The target is a GIY-YIG domain-containing protein from Alphaproteobacteria. The site combines a strand, parts of helices and several loop segments, including the N-terminus and a stretch near the C-terminus. The binder is a nanobody (VHH), numbered sequentially along its chain rather than by an antibody scheme.

Target sequence: MRTFEPTVYVLASHYRGRLYTGVTSDLMARIYQHRDETMQGYTSRRDIKRLVWFETHDDIEVAIAREKTIKRWPRQWKFNVIEEANPDWLDLAEPLGFPPLK

Starting nanobody: EVQLLESGGGEVQPGGSLRLSCAASGFTVGDYPMSWYRQAPGKQREWVSTILISGIILYAESVKGRFTISRDNAKNTLYLQMSSLRAEDTAVYYCATAEIGPPGHVGILTVYWGQGTLVTVKP

The predicted pose of the binder on its target:
């Protein structure tokens, strides 16, 4: 069974809403941090919590470079990659064991 | 091969207690998120509780204060201690874990389910 790996991810506030692009070596811990009300940050203040897209990598430096590239994309390009894999903008954190978002 | 095997279900009176077990093989319980779900007759499967790799524990609001999730890494087993049971807790209970797909893949998750164990709270 594979362990969790370097990951580039996108959070959304809602369908085609505000987006946040990040990179992590521990996706679950990072999602928890974004959803924990005691963590002060851009995504928590704007309710940007829904995990709508992620891409795994085996090298953290590759993941960091990929994240920087994706951050500069126009919104429509981000919508396109999200909707190719997740057309309904489902919260991908639910199968990872997180409670449903309100 | 990943396998999850639930046990400990049965009939219980309202207010009673049960402890469910989930024996895991093919992976180390402490290295993956572990969850309990339940499915009542005629309803969709519902999330109950999760213990994350870090040890952070999350509960559905409907079970907070009544259910306790735990794991025993030495026995490679996940537990759900249920107390103050109510009729609405009647369901088949499943344990589950998830694995991220291989590097270079977008959004792939594999969820592994156990076979379920039936909990019946008598009216």
């Amino acid at each position: 069974m594979r362990t969790f790996e370097p990951t580039v991810y996108v959070l959304a506030s809602h369908y085609r809403g505000r987006l946040y692009t990040g990179v992590t070596s521990d996706l679950m811990a990072r999602i928890y941090q974004h959803r924990d009300e005691t963590m002060q940050g851009y995504t928590s203040r704007r309710d940007i919590k829904r995990l709508v897209w992620f891409e795994t990598h085996d090298d953290i430096e590759v993941a960091i470079a990929r994240e920087k590239t994706i951050k500069r994309w126009p919104r429509q390009w981000k919508f396109n990659v999200i909707e190719e894999a997740n057309p309904d903008w489902l919260d991908l954190a639910e199968p990872l064991g997180f409670p449903p978002l309100k | 091969e990943v396998q999850l095997l639930e046990s400990g279900g049965g009939e219980v009176q309202p207010g009673g207690s049960l402890r469910l077990s989930c024996a895991a093989s093919g992976f180390t319980v402490g290295d993956y998120p572990m969850s309990w779900y339940r499915q009542a007759p005629g309803k969709q499967r519902e999330w109950v509780s999760t213990i994350l790799i870090s040890g952070i524990i999350l509960y559905a609001e409907s079970v907070k204060g009544r259910f306790t999730i735990s794991r025993d890494n030495a026995k490679n087993t996940l537990y759900l201690q249920m107390s103050s049971l109510r009729a609405e807790d009647t369901a088949v209970y499943y344990c589950a874990t998830a694995e991220i797909g291989p590097p270079g893949h977008v959004g792939i998750l594999t969820v592994y389910w156990g076979q379920g164990t039936l909990v019946t709270v008598k009216p």

All structures and outcomes here are computed predictions, with no affinity measurements behind them. Each trial edits the incumbent, the best design so far, and is compared with it.

Trial 1. What does Pro103→Leu do in the binder's CDR3?

Result: The score is about level, so the start remains the incumbent. Proline rests against target Glu5, His57 and Asp58, whereas leucine finds no steady partner. Those proline contacts appear dispensable.

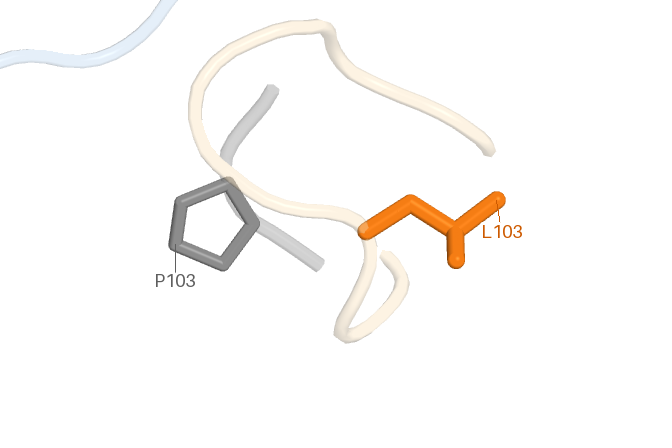
Pro103→Leu, with the old binder laid onto the new pose; close-ups show the old side chain gray, the new one orange and any target residues blue. Each close-up shows one of several predicted models, with close polar atoms joined by dashes; the text goes by what most predictions agree on, which may be fewer bonds.

Trial 2. How does Leu109→Ile, further along CDR3, compare?

Result: It is predicted to bind far better and becomes the incumbent. Isoleucine keeps leucine's contacts with target Phe54, Pro95 and Leu96 and also reaches Leu92. The backbone of binder Gly101 gains a hydrogen bond to target Thr56. Since the two side chains are the same size, branching nearer the backbone probably fits this hydrophobic patch more closely.

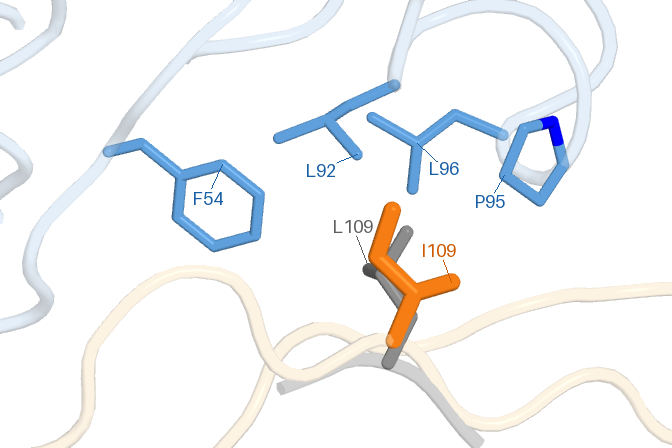
Leu109→Ile among target Phe54, Leu92, Pro95 and Leu96.

Trial 3. What follows from Gly101→Pro in CDR3?

Result: The variant is far inferior by the score and is dropped. Proline touches target Phe54, but glycine's backbone hydrogen bond to target Thr56 disappears, as do some contacts with target Met1. Proline's ring restricts the backbone and may force an unsuitable loop shape.

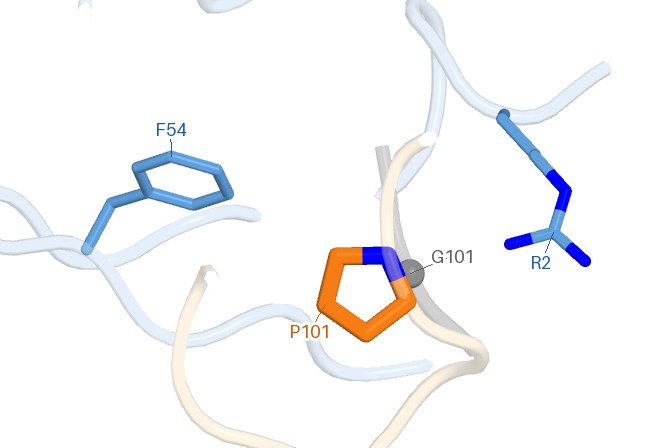
Gly101→Pro with target Arg2 and Phe54.

Trial 4. How does the design respond to Ser35→Asp in CDR1?

Result: It is predicted to bind worse, and serine stays. Either residue only grazes target Gly97, so direct contacts explain little. Binder Gly101 loses its bond to target Thr56 and binder Pro102 leaves target Arg2, suggesting that the new charge unsettles CDR3.

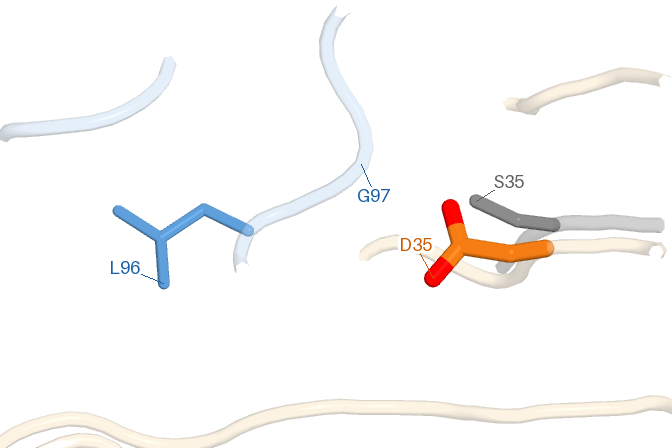
Ser35→Asp near target Leu96 and Gly97.

Trial 5. What happens when CDR3 takes both Pro103→Gly and Gly104→Ile?

Result: Predicted binding hardly changes, and the incumbent holds. The neighbours roughly exchange roles. Ile104 takes over proline's contact with target His57 and Asp58, while Gly103 supplies a backbone hydrogen bond to target Thr56, as Gly104 did. This exchange may explain the tie.

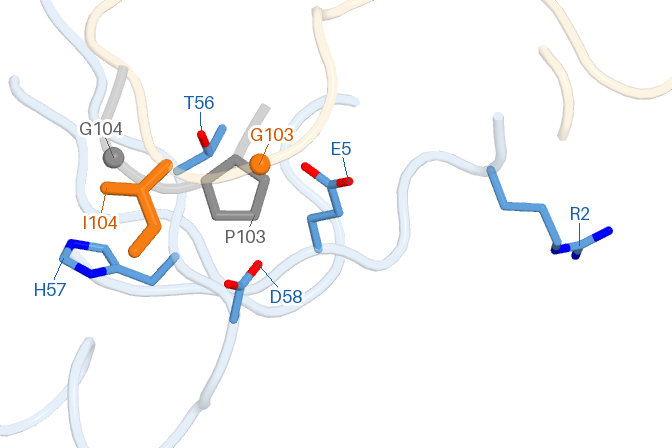
Pro103→Gly and Gly104→Ile with target Arg2, Glu5, Thr56, His57 and Asp58.

Trial 6. How do binder Tyr32→Asn in CDR1 and Leu58→Met in CDR2 fare together?

Result: The pair is superior by the score, and both edits carry forward. Asparagine still touches target Met1 but gives up tyrosine's packing against Arg2 and Thr3 and its hydrogen bonds to the target's N-terminal backbone. Methionine, like leucine, lies against target Tyr32 and Phe98, while binder Leu52 loses touch with them. These contacts do not explain the gain, and neither edit can be credited alone.

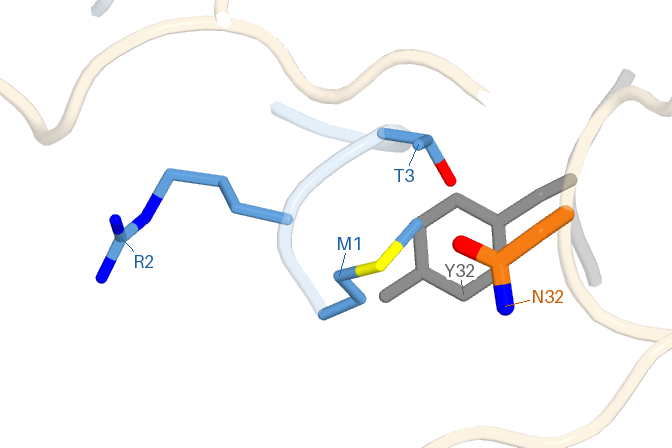
Binder Tyr32→Asn beside target Met1, Arg2 and Thr3.

Trial 7. What is the effect of Ile100→Glu with Ile109→Leu in CDR3?

Result: This variant is predicted to bind far worse, so both isoleucines stay. Ile100 sits against target Glu5, Phe54 and Thr56, whereas glutamate only brushes Glu5 and Thr56, bringing like charges close. Leu109 loses target Leu92. That reversal of trial 2 probably accounts for some of the drop, leaving glutamate's share uncertain.

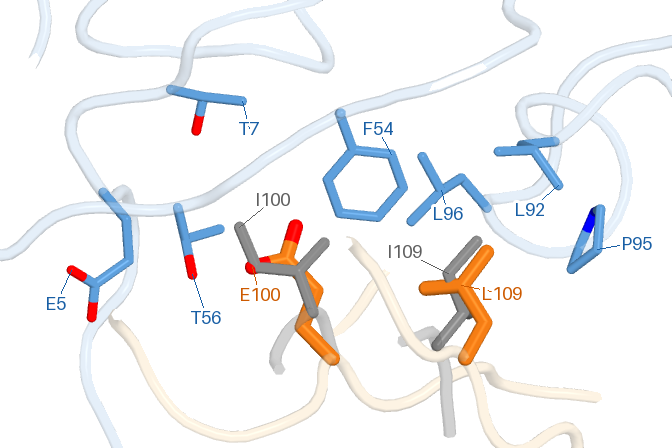
Ile100→Glu and Ile109→Leu with target Glu5, Phe54, Thr56, Leu92, Pro95 and Leu96.

Trial 8. Where do Thr50→Arg in CDR2 and Val111→Tyr in CDR3 leave the design?

Result: By the score it is far inferior, and neither edit is kept. Arginine retains threonine's contacts with target Gly97 and adds a hydrogen bond to the backbone of Leu96. Tyrosine extends from target Pro95 to Leu96 too. However, binder Ala98 loses target Leu96, and framework Tyr37 loses its bond to the backbone of target Glu94. One or both larger side chains may crowd this region.

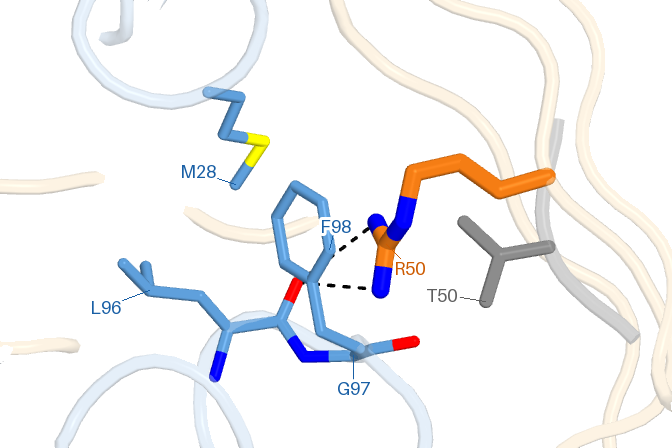
Thr50→Arg with target Met28, Leu96, Gly97 and Phe98.

Trial 9. What comes of Ile108→Phe with Tyr112→Leu in CDR3?

Result: The two designs score about alike, so the incumbent stays. Binder position 108 only skims target Phe54 with either side chain, and Leu112 gives up tyrosine's contact with target Met1. Both positions seem peripheral, though opposing effects could cancel.

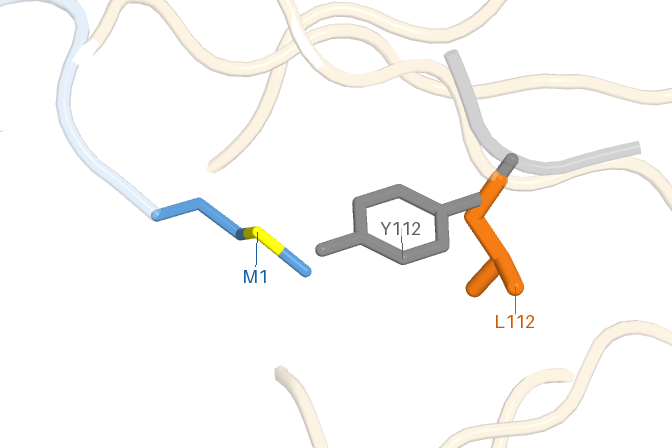
Tyr112→Leu near target Met1.

Trial 10. How does Thr50→Val in CDR2 perform?

Result: The valine variant is predicted to bind worse and is set aside. It still touches target Gly97 but has no hydroxyl to bond with that residue's backbone. Binder Tyr37 also loses its bond to target Glu94. Because valine resembles threonine in shape, the missing hydroxyl is the likely cause.

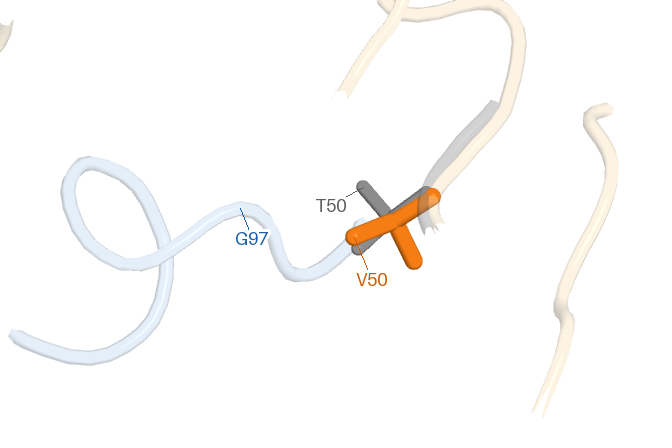
Thr50→Val beside target Gly97.

Trial 11. What does Gly101→Ser do in CDR3?

Result: Superior by the score, this variant becomes the incumbent. Serine only grazes target Thr56, without glycine's backbone hydrogen bond, so that bond appears inessential. Binder Leu52 regains target Phe98 and binder Met58 reaches target Pro99, although other contacts lapse, including binder Tyr37's bond to target Glu94. Serine may steady the loop without proline's severe restriction.

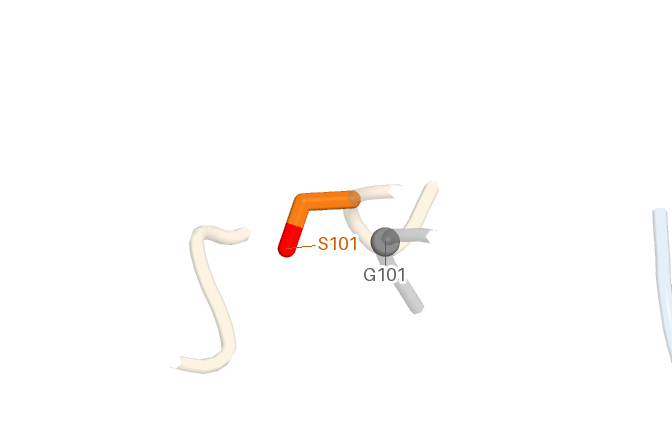
Gly101→Ser in close-up.

Trial 12. How do the CDR2 edits Leu52→Gln and Ile56→Val compare with the incumbent?

Result: Together they are inferior by the score and are discarded. Glutamine keeps leucine's contact with target Met28 but loses Phe98, while valine still meets target Tyr32. Framework Trp47 loses its bond to the backbone of target Gly97. A polar amide may suit this nonpolar surface poorly, but the trial does not isolate it.

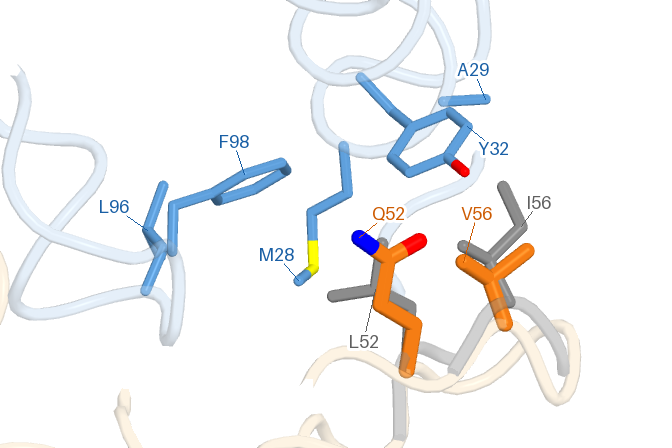
Leu52→Gln and Ile56→Val with target Met28, Ala29, Tyr32, Leu96 and Phe98.

Trial 13. What happens with Pro103→Tyr in CDR3?

Result: It is predicted to bind about as well, and proline stays. Tyrosine gives up target His57 and Asp58 and makes no lasting contact. The backbone bond to target Thr56 passes from binder Gly104 to His105, so the loop seems able to adjust.

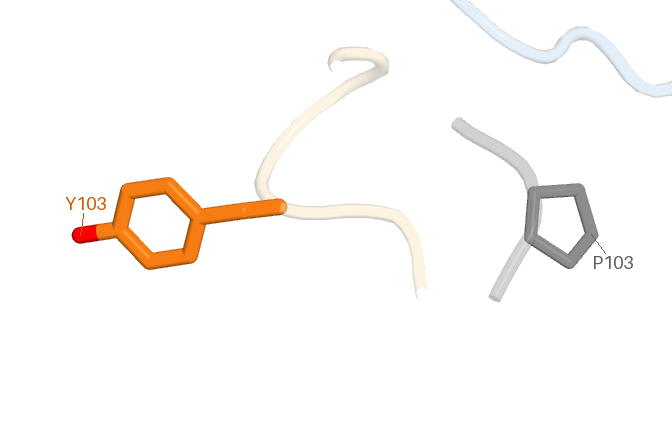
Pro103→Tyr, with the old binder laid onto the new pose.

Trial 14. How does Pro103→Gly fare on its own?

Result: The variant is predicted to bind worse and is not kept. Glycine only brushes target Thr56, His57 and Asp58. Lost packing is an unlikely explanation, since leucine and tyrosine lose it without penalty. Adjacent glycines at binder positions 103 and 104 may make the loop too flexible, an arrangement absent from trial 5.

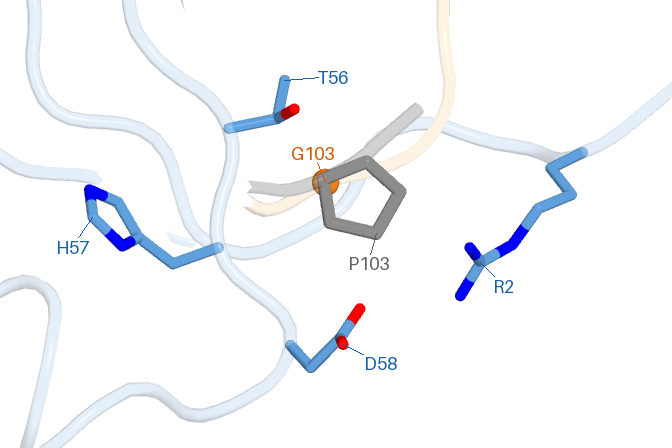
Pro103→Gly with target Arg2, Thr56, His57 and Asp58.

Trial 15. What is the effect of Ile100→Tyr in CDR3?

Result: Tyrosine is inferior by the score, so isoleucine remains. The ring preserves contact with target Phe54 and Leu96 and adds Thr56, so lost contacts do not explain the decline. A compact aliphatic side chain may simply fit this space better.

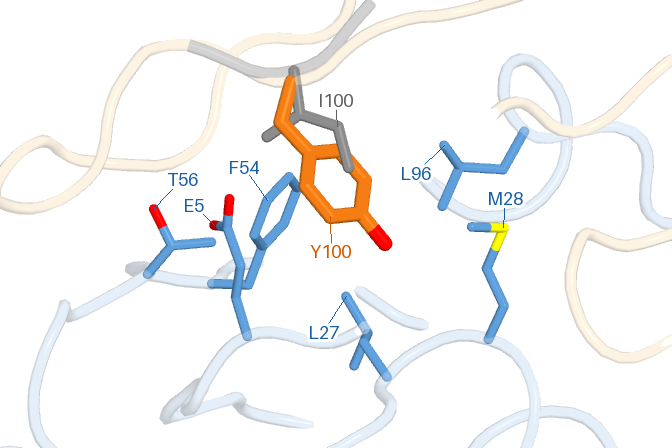
Ile100→Tyr among target Glu5, Leu27, Met28, Phe54, Thr56 and Leu96.

Trial 16. What follows from Ile53→Glu with Ile56→Val in CDR2?

Result: The score scarcely moves, and the incumbent stands. Glutamate keeps isoleucine's contact with target Thr3 but loses Met28, and valine still lies against target Tyr32. Valine's apparent tolerance here points, without proof, to Leu52→Gln as the costly edit in trial 12.

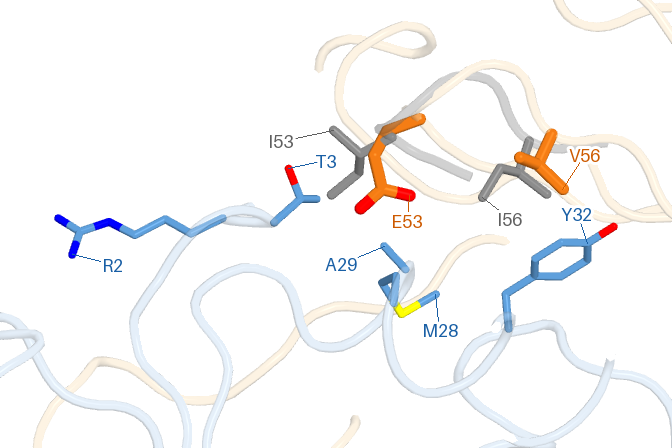
Ile53→Glu and Ile56→Val with target Arg2, Thr3, Met28, Ala29 and Tyr32.

The overall best is the design from trial 11, carrying Tyr32→Asn, Leu58→Met, Gly101→Ser and Leu109→Ile. It is predicted to bind far better than the start, and its interface is modelled with confidence.

Final nanobody: EVQLLESGGGEVQPGGSLRLSCAASGFTVGDNPMSWYRQAPGKQREWVSTILISGIIMYAESVKGRFTISRDNAKNTLYLQMSSLRAEDTAVYYCATAEISPPGHVGIITVYWGQGTLVTVKP

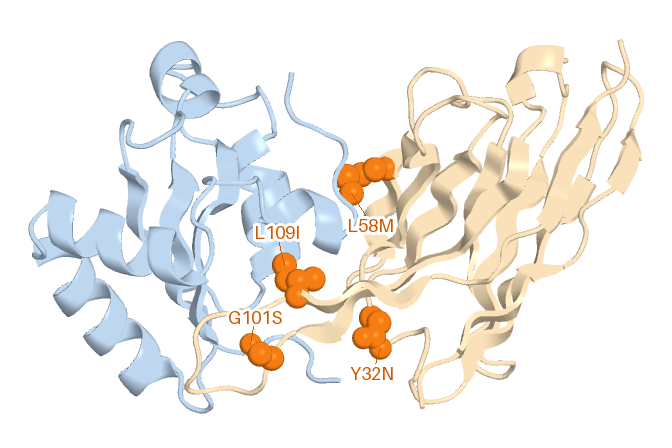
The final complex, with the target pale blue, the binder pale orange and side chains that differ from the start as orange spheres.

The predictions favor a binder that covers target Phe54, Leu92, Pro95 and Leu96 with compact, branched hydrophobic side chains, most clearly isoleucine at binder position 109, and also at 100. Alongside them, binder Gly104 and Gly107 pair backbone to backbone with target Thr56 and Phe54. Serine is the best residue tried at binder position 101.

Outside CDR3, they favor a small hydroxyl-bearing threonine at binder position 50, which joins framework Trp47 in bonding to the backbone of target Gly97. Nonpolar binder residues at 52, 56 and 58 cover target Met28, Tyr32 and Phe98. Binder Asn32 and Met58 are supported only as a pair.

On the binder, the predictions advise against proline at 101, aspartate at 35, valine at 50, tyrosine at 100 and adjacent glycines at 103 and 104. Paired edits also cast doubt on glutamate at 100, glutamine at 52 and added bulk at 50 and 111. Close fit appears to matter more here than touching additional target residues.